# Nanobody swaps against a DUF1436 family protein

This site asks a binder to handle charge and grease side by side. Acidic side chains and polar backbone groups, which are costly to bury without partners, lie beside an exposed hydrophobic loop. The target is a DUF1436 family protein from Eubacteriales, possibly a single domain of it, and the binder is a nanobody. All structures and binding effects here are predicted by computation, not measured in a laboratory.

Target sequence: MSVQSYPWTASVFKGEGRFLITTLVEHIGGYKTHADGVTIVSETEDDLVDKLGNKVLSRIKAVENSPLYVGKPKQFWKNGSKYKGYITFWKHNFLAYVKLFEDGSYEIYSTKKFREKKGGYYGCIKSINLPANATAEEIGNAIIDVFKAAEEYYEQNPMEY

Starting nanobody: QVQLVESGGGLVQPGGSLRLSCAASGFTFSLFSMNWYRQVPGQGLEWVTSINTRGDPTYADSVKGRFTVSRDNPKSTVSLQMNSLKPEDTGVYYCMAYRRFRNRQIHWGQGTQVTVSS

Co-folded model of the target and the binder:
């Protein structure tokens, strides 16, 4: 059995009436950055759960083909947000990660926002683990569930912007 | 000793074609994605194309439809067929082998010059 490697990771941002999906890729400078392209899934889609799951799976499995990123990281959110600045984007969007491990299993979790450092996401509000045979529907449901937990958390613990 | 050696560069007129080749040794070729980057005069390094371990290619928008990447695992080579060349394609083309998981490895070739000029 091989030792578990770093997971392939999709970043899912929820806000502005939609899910904005990108992936984490390696930069030549030795750090991770978001891929340039984004995928958008409206919250009002028919078959939202299945569509969200399929789009995330498509993006995360494409990480194998992601090139080593060169140049300055681009402002990925600008093709999927009505806001021009990153801080306003951050104020209106929650972040969840979908991680695909080498054994095929998934971890899906929503994050917290830093109160003392604007623009940052950290930690975990709710985490769901799924097996390698998880369906697109199960992935989509898990994403929705962890965001529901994040929204409930911030109803009880409001951010002061 | 890990080695990547590019060849096939040269001077060509706009609209012409070139085929680059990259010969690999010293590592298990089939475990690496193979990549082409170029250093364009007056600009930084630019990604051109990749081909994964299963042979699936991807291309930068600027070269789609004009360039074709392929790999030959038994011969440990990757090739780049460049058609409809433009002056903007001028640069030093680097072959790069990349394995991203726990055994992350990056190997670069020394580059081959491509000049597209009248």
């Amino acid at each position: 059995m091989s030792v578990q490697s770093y997971p392939w990771t999709a970043s899912v941002f929820k806000g502005e009436g939609r899910f904005l999906i990108t992936t984490l890729v390696e930069h030549i400078g030795g750090y991770k950055t978001h891929a340039d392209g984004v995928t958008i899934v409206s919250e009002t889609e028919d078959d939202l759960v299945d569509k969200l799951g399929n789009k995330v799976l498509s993006r995360i499995k494409a990480v194998e083909n992601s090139p080593l990123y060169v140049g300055k990281p681009k402002q990925f959110w600008k093709n999927g947000s009505k806001y021009k600045g990153y801080i306003t984007f951050w104020k209106h969007n929650f972040l969840a990660y979908v991680k695909l491990f080498e054994d095929g299993s998934y971890e899906i979790y929503s994050t917290k926002k830093f109160r003392e450092k604007k623009g940052g996401y950290y930690g975990c509000i709710k985490s769901i683990n799924l097996p390698a045979n998880a369906t697109a529907e199960e992935i989509g449901n898990a994403i929705i569930d962890v965001f529901k937990a994040a929204e409930e958390y911030y109803e009880q613990n409001p951010m002061e912007y | 000793q890990v080695q990547l050696v590019e060849s096939g560069g040269g001077l060509v007129q706009p609209g012409g074609s070139l085929r680059l080749s990259c010969a690999a040794s010293g590592f298990t070729f089939s475990l690496f994605s193979m990549n082409w980057y170029r250093q364009v005069p007056g600009q930084g390094l630019e990604w051109v194309t990749s081909i994964n371990t299963r042979g699936d290619p991807t291309y930068a928008d600027s070269v789609k439809g004009r360039f074709t990447v392929s790999r030959d695992n038994p011969k440990s080579t990757v090739s780049l067929q460049m058609n409809s060349l433009k002056p903007e394609d001028t640069g030093v083309y680097y072959c790069m082998a990349y394995r991203r998981f726990r055994n992350r490895q990056i190997h670069w070739g020394q580059g081959t010059q491509v000049t597209v000029s009248s």

Numbering runs sequentially along each chain, without an antibody scheme. Initially, the binder's framework residues Tyr37 and Trp47 meet the target's Pro67–Val70 loop, while CDR2 reaches helical Glu64 and Asn65. CDR3 covers the target's Leu68, Val3 and the strand residues Trp8 and Glu26. Each candidate is built on the running best and compared with it, and every swap is in the binder.

## Arg54→Asp and Arg100→Tyr

With Arg54→Asp and Arg100→Tyr, the candidate is a much poorer predicted binder. Arg54 in CDR2 forms a salt bridge with the target's Glu64, so aspartate would put like charges together. Arg100 in CDR3 only grazes the target around Glu26 and Ser66. No reliable pose emerges, and either swap could be responsible.

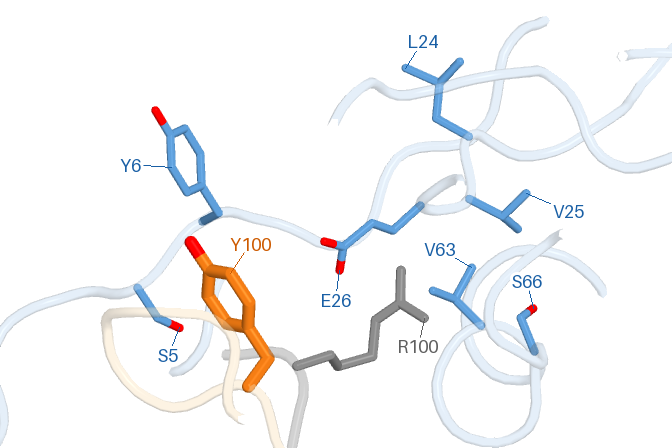
Arg100→Tyr overlaid on the earlier pose near Glu26, Val63 and Ser66, with the old side chain gray, the new one orange and target residues blue. Dashes in these pictures mark polar contacts in a single prediction; a bond that most other predictions lack is treated as absent in the text.

## Phe101→Trp and Arg102→Pro

Phe101→Trp with Arg102→Pro comes out behind in the prediction. These CDR3 positions originally rest on the target's Trp8 and Val3, and neither replacement holds a steady contact. The pose shifts, bringing new packing on target Val3, Ser5 and Val70, but the binder's Asn52 leaves Asn65 and its Met96 leaves Leu68. Proline may constrain the loop unfavorably.

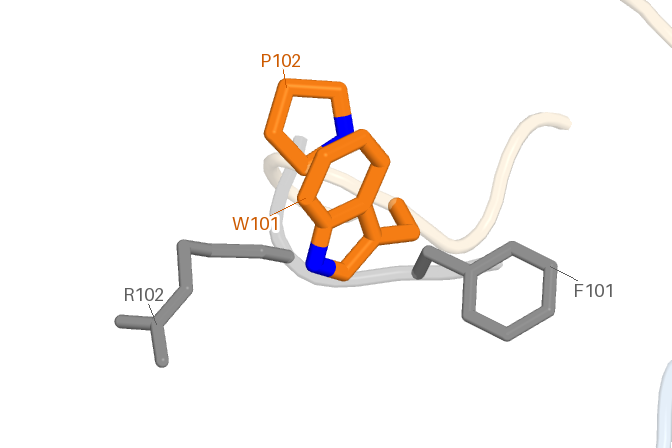
Phe101→Trp and Arg102→Pro, with the old binder overlaid on the new pose and no target residue close enough to draw.

## Ser50→Arg and Tyr98→Lys

Combining Ser50→Arg and Tyr98→Lys gives a far poorer predicted binder, with no dependable pose. Tyr98 in CDR3 hydrogen-bonds to the target's Glu26 and lies against Leu68, where lysine would bring charge to a greasy surface. Ser50 in CDR2 just brushes target Asn65 and Pro67, and arginine may not fit there.

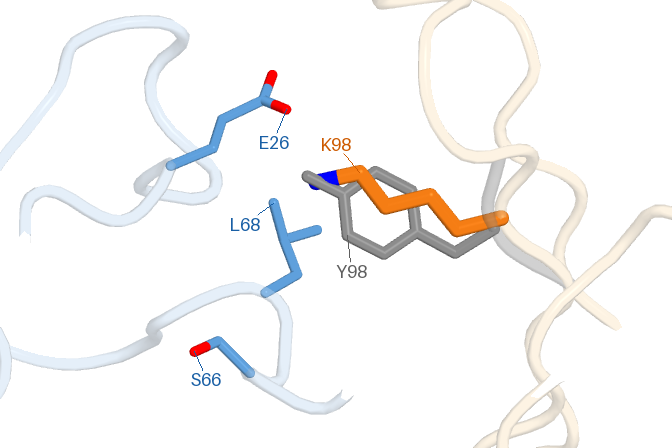
Tyr98→Lys overlaid on the earlier pose beside target Glu26, Ser66 and Leu68.

## Phe101→Tyr and Arg102→Asn

The candidate carrying Phe101→Tyr and Arg102→Asn falls behind in the prediction. Tyrosine adds a hydroxyl to the ring that meets target Trp8, and asparagine shortens the side chain lying on Val3. Without a trustworthy pose, neither effect can be confirmed.

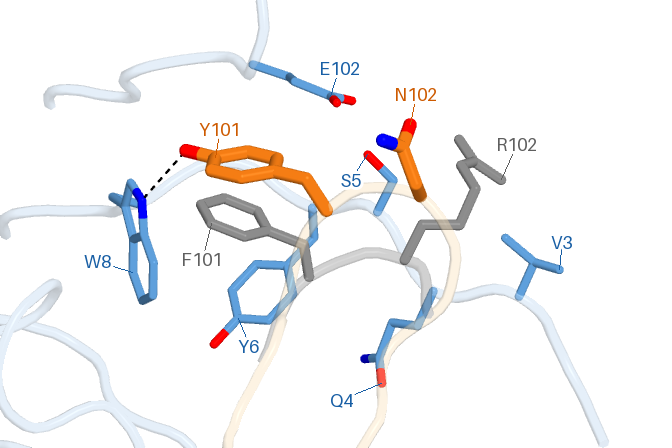
Phe101→Tyr and Arg102→Asn near target Val3, Tyr6 and Trp8.

## Phe101→Leu and Arg102→His

Phe101→Leu plus Arg102→His makes a poorer predicted binder. Leucine stays hydrophobic but gives up the aromatic face against target Trp8, while histidine lacks arginine's long reach along Val3. The binder's placement is again uncertain.

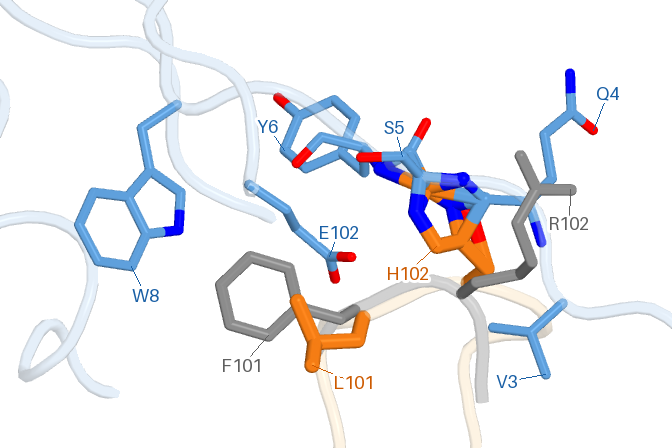
Arg102→His and Phe101→Leu near target Val3, Ser5 and Trp8.

## Arg102→Ser and Arg104→Lys

Arg102→Ser and Arg104→Lys together come out far behind in the prediction, without a settled pose. Arg104 in CDR3 both packs against and salt-bridges the target's Glu26. Lysine keeps the charge but not the flat, multiply hydrogen-bonding guanidinium group. That may matter, though serine also removes most of the side chain touching Val3.

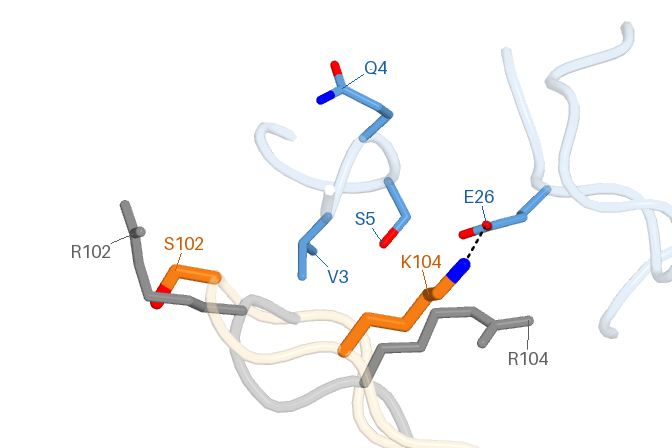
Arg104→Lys and Arg102→Ser near target Glu26 and Val3.

## Thr58→Leu and Arg102→Ile

The pairing of Thr58→Leu and Arg102→Ile is a poorer predicted binder. Leu58 in CDR2 settles against target Asn65, which threonine only skims. Ile102 keeps the Val3 contact and adds Gln4, and the binder's Phe101 gains Tyr6. These added contacts do not explain the decline.

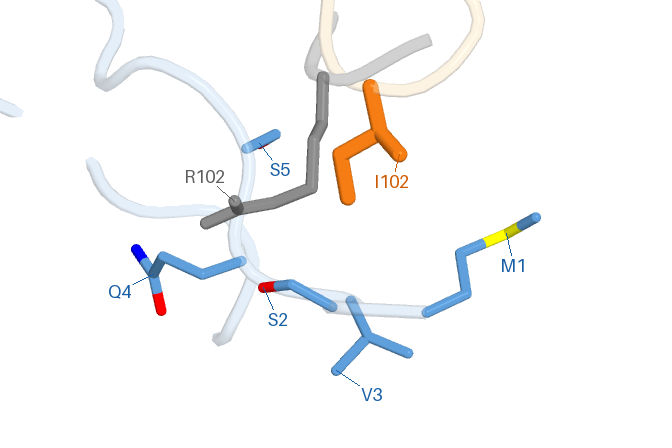
Arg102→Ile beside the target's Met1–Ser5 stretch.

## Tyr98→Asn and Arg100→Met

With Tyr98→Asn and Arg100→Met, the prediction puts the candidate far behind and finds no convincing pose. Asparagine offers little hydrophobic surface to target Leu68, and methionine removes a positive charge near Glu26. Both losses are plausible causes.

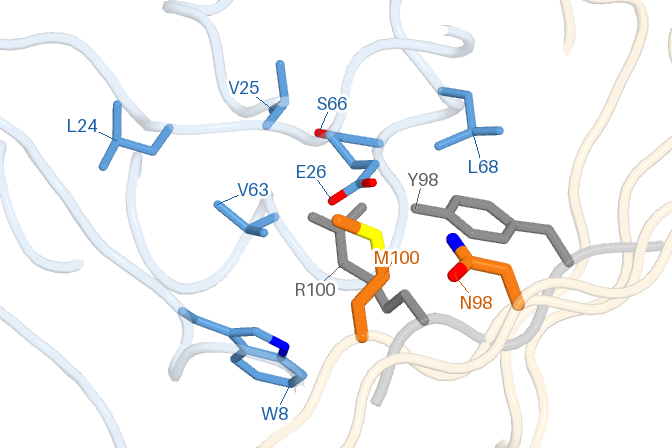
Arg100→Met and Tyr98→Asn near target Glu26, Ser66 and Leu68.

## Asn52→Asp and Phe101→Tyr

Asn52→Asp alongside Phe101→Tyr yields a much poorer predicted binder that cannot be placed reliably. Asn52 in CDR2 packs against and hydrogen-bonds to target Asn65. Aspartate loses the amide donor and brings negative charge toward Glu64. Tyr101, again changing the ring at target Trp8, may share the blame.

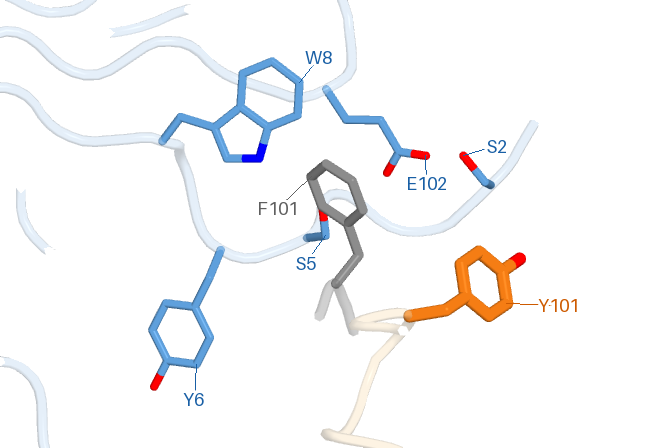
Phe101→Tyr overlaid on the earlier pose near target Tyr6, Trp8 and Glu102.

## Arg102→Met and Ile106→Asn

Arg102→Met with Ile106→Asn lands far behind in the prediction, and its pose is unresolved. Methionine could plausibly still cover target Val3. Ile106 in CDR3, however, sits against Leu68, so a polar amide there seems the likelier problem.

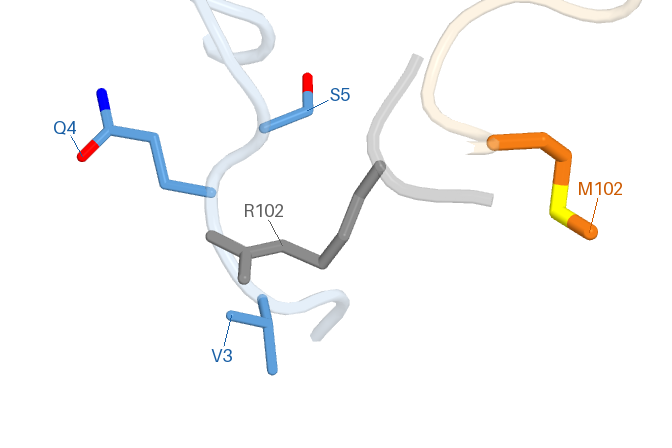
Arg102→Met overlaid on the earlier pose beside target Val3, Gln4 and Ser5.

## Asp56→Glu and Tyr98→Ile

Asp56→Glu and Tyr98→Ile produce a much better predicted binder, which becomes the running best. In CDR2, Asp56 barely reaches target Asn65, and Glu56 has no stable contact. Ile98 retains the packing on Leu68 but gives up tyrosine's hydrogen bond to Glu26.

The binder's Arg100 now salt-bridges Glu26 and hydrogen-bonds to Ser66. Meanwhile Asn52 loses its hydrogen bond to target Asn65, and Phe101 trades Trp8 for Glu64. The smaller residue at 98 may make room for Arg100 while staying hydrophobic, unlike lysine or asparagine, although Glu56 could also contribute.

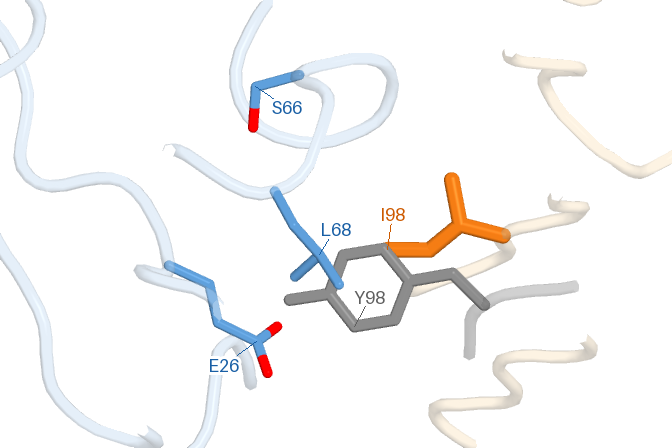
Tyr98→Ile beside target Glu26, Ser66 and Leu68.

## Phe101→Asp and Ile106→Leu

On this new background, Phe101→Asp with Ile106→Leu is a far poorer predicted binder, lacking a credible pose. Aspartate replaces a ring lying on target Glu64 with a charge likely to repel it. Leucine is a milder change, but its different branching could disturb the fit against Leu68.

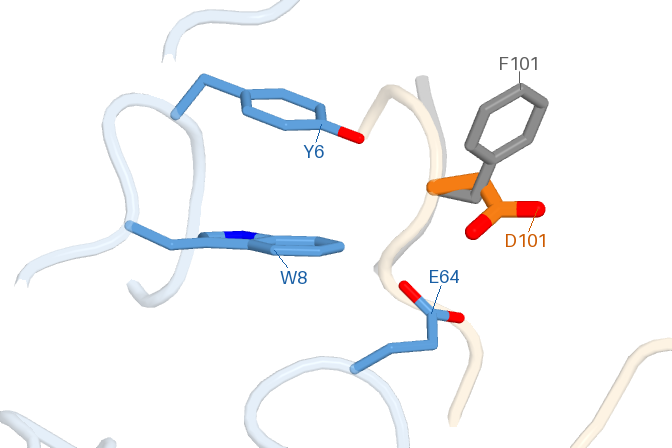
Phe101→Asp overlaid on the earlier pose near target Tyr6, Trp8 and Glu64.

## Arg100→Gln and Phe101→Asp

The prediction places Arg100→Gln with Phe101→Asp far behind, with no secure pose. Besides pairing with target Glu26, Arg100 packs on Gln4 and Glu64 and hydrogen-bonds to the backbone of Val63, Glu64 and Ser66. Shorter, neutral glutamine is unlikely to sustain that network, and Asp101 again puts an acid beside Glu64.

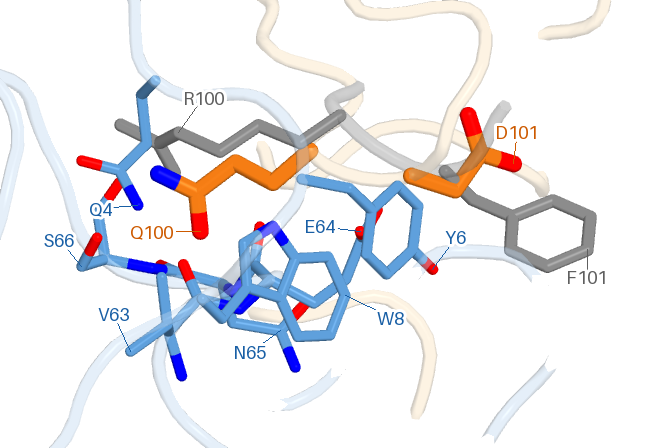
Arg100→Gln and Phe101→Asp overlaid on the earlier pose near target Gln4 and Val63–Ser66.

## Ser33→Arg and Phe101→Ala

Ser33→Arg plus Phe101→Ala gives a much poorer predicted binder whose position is uncertain. Ser33 in CDR1 fits against target Asn65, where arginine may be too bulky. Alanine at 101 also strips away the ring covering Glu64.

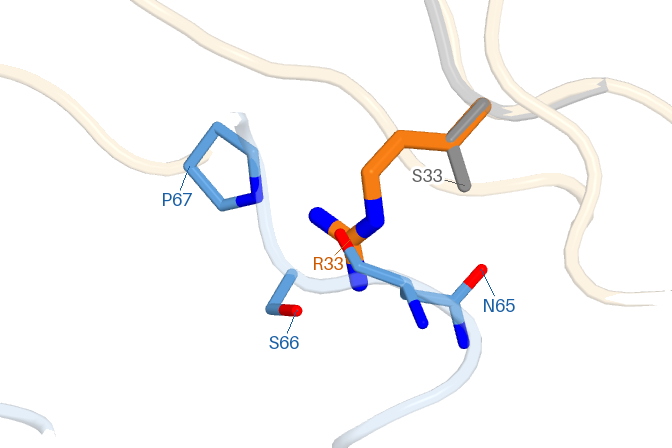
Ser33→Arg overlaid on the earlier pose beside target Asn65, Ser66 and Pro67.

## Ser33→Ala and Arg102→Lys

Ser33→Ala with Arg102→Lys comes out ahead in the prediction, and both swaps join the running best. Alanine packs on target Asn65 as serine does. Lysine, like the arginine it replaces here, only brushes the target's Tyr6 and Glu102. Shedding a hydroxyl in a snug spot might help, but the unchanged contacts neither explain the gain nor assign it to either swap.

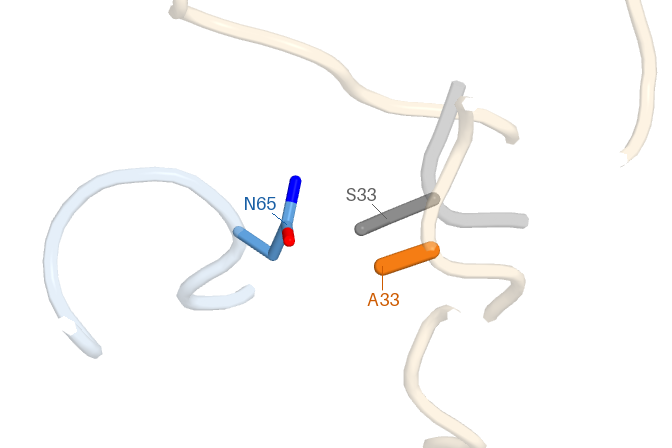
Ser33→Ala beside target Asn65.

## Ala33→Val and Ser50→Leu

With Ala33→Val and Ser50→Leu, the candidate is a far poorer predicted binder. Leu50 packs on target Pro67, which serine hardly touches, but the pose shifts and Val33 meets Val3 instead of Asn65. The binder's Thr53 gains a hydrogen bond to Met1, Arg54 bridges to Glu64, and Ile98 reaches Val3.

In exchange, Arg100 loses its backbone hydrogen bonds to target Val63 and Glu64, and Tyr37 its packing on Leu68. The added bulk appears to push the binder out of its seat.

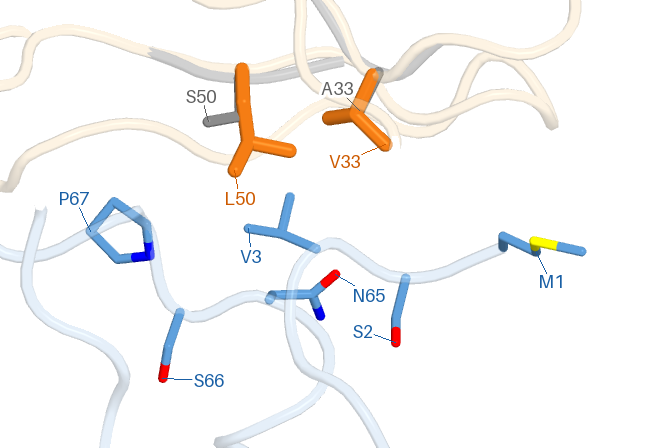
Ser50→Leu and Ala33→Val, with the old binder overlaid on the new pose, near target Val3, Asn65 and Pro67.

## Ala33→Ser and Arg100→Tyr

Ala33→Ser with Arg100→Tyr comes out far behind in the prediction, with no well-defined pose. Serine is already accommodated against target Asn65 in an earlier running best, so suspicion falls mainly on tyrosine. It cannot reproduce arginine's salt bridge to Glu26 or its spread of backbone hydrogen bonds.

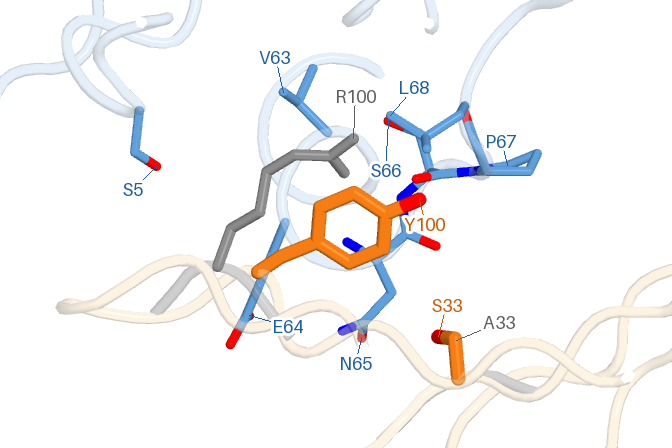
Arg100→Tyr and Ala33→Ser overlaid on the earlier pose near target Val63–Leu68.

## What this target asks of a binder

The best design overall carries Ser33→Ala, Asp56→Glu, Tyr98→Ile and Arg102→Lys. It is a much better predicted binder than the starting nanobody, and its interface is modelled with confidence.

Final nanobody: QVQLVESGGGLVQPGGSLRLSCAASGFTFSLFAMNWYRQVPGQGLEWVTSINTRGEPTYADSVKGRFTVSRDNPKSTVSLQMNSLKPEDTGVYYCMAIRRFKNRQIHWGQGTQVTVSS

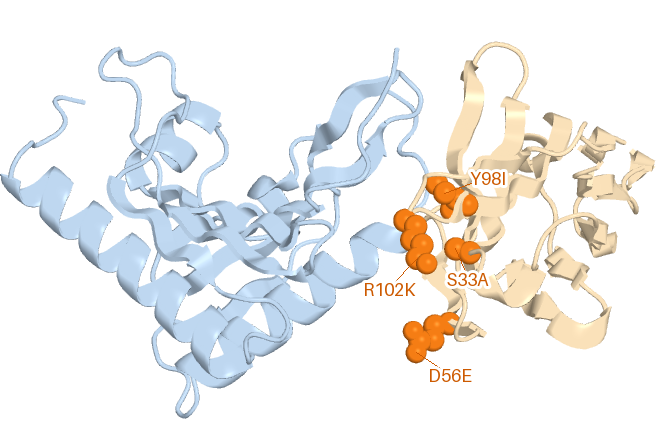
The final complex, with the target pale blue, the binder pale orange and side chains that differ from the start as orange spheres.

The predictions favor arginines at binder positions 100 and 104, both paired with the target's Glu26. Arg100 also hydrogen-bonds to the backbone of Val63, Glu64 and Ser66, while neighboring Phe101 covers Glu64.

The hydrophobic loop is met by the binder's Met96 and Ile106 on Leu68, Trp47 on Pro67, and Tyr37 on Leu68 and Val70, with a hydrogen bond to the Leu68 backbone. Framework Trp108 adds packing on target Ile28. A compact hydrophobic residue appears to suit position 98, perhaps by leaving space, since Ile98 is not among the final design's main contacts. Small side chains are favored at 33, against target Asn65, and at 50, near Pro67.

The predictions argue against acids near target Glu64, polar replacements facing Leu68, bulk at binder positions 33 and 50, and replacing Arg100 or Phe101. Because every candidate carries paired swaps, these preferences for individual positions remain inferences.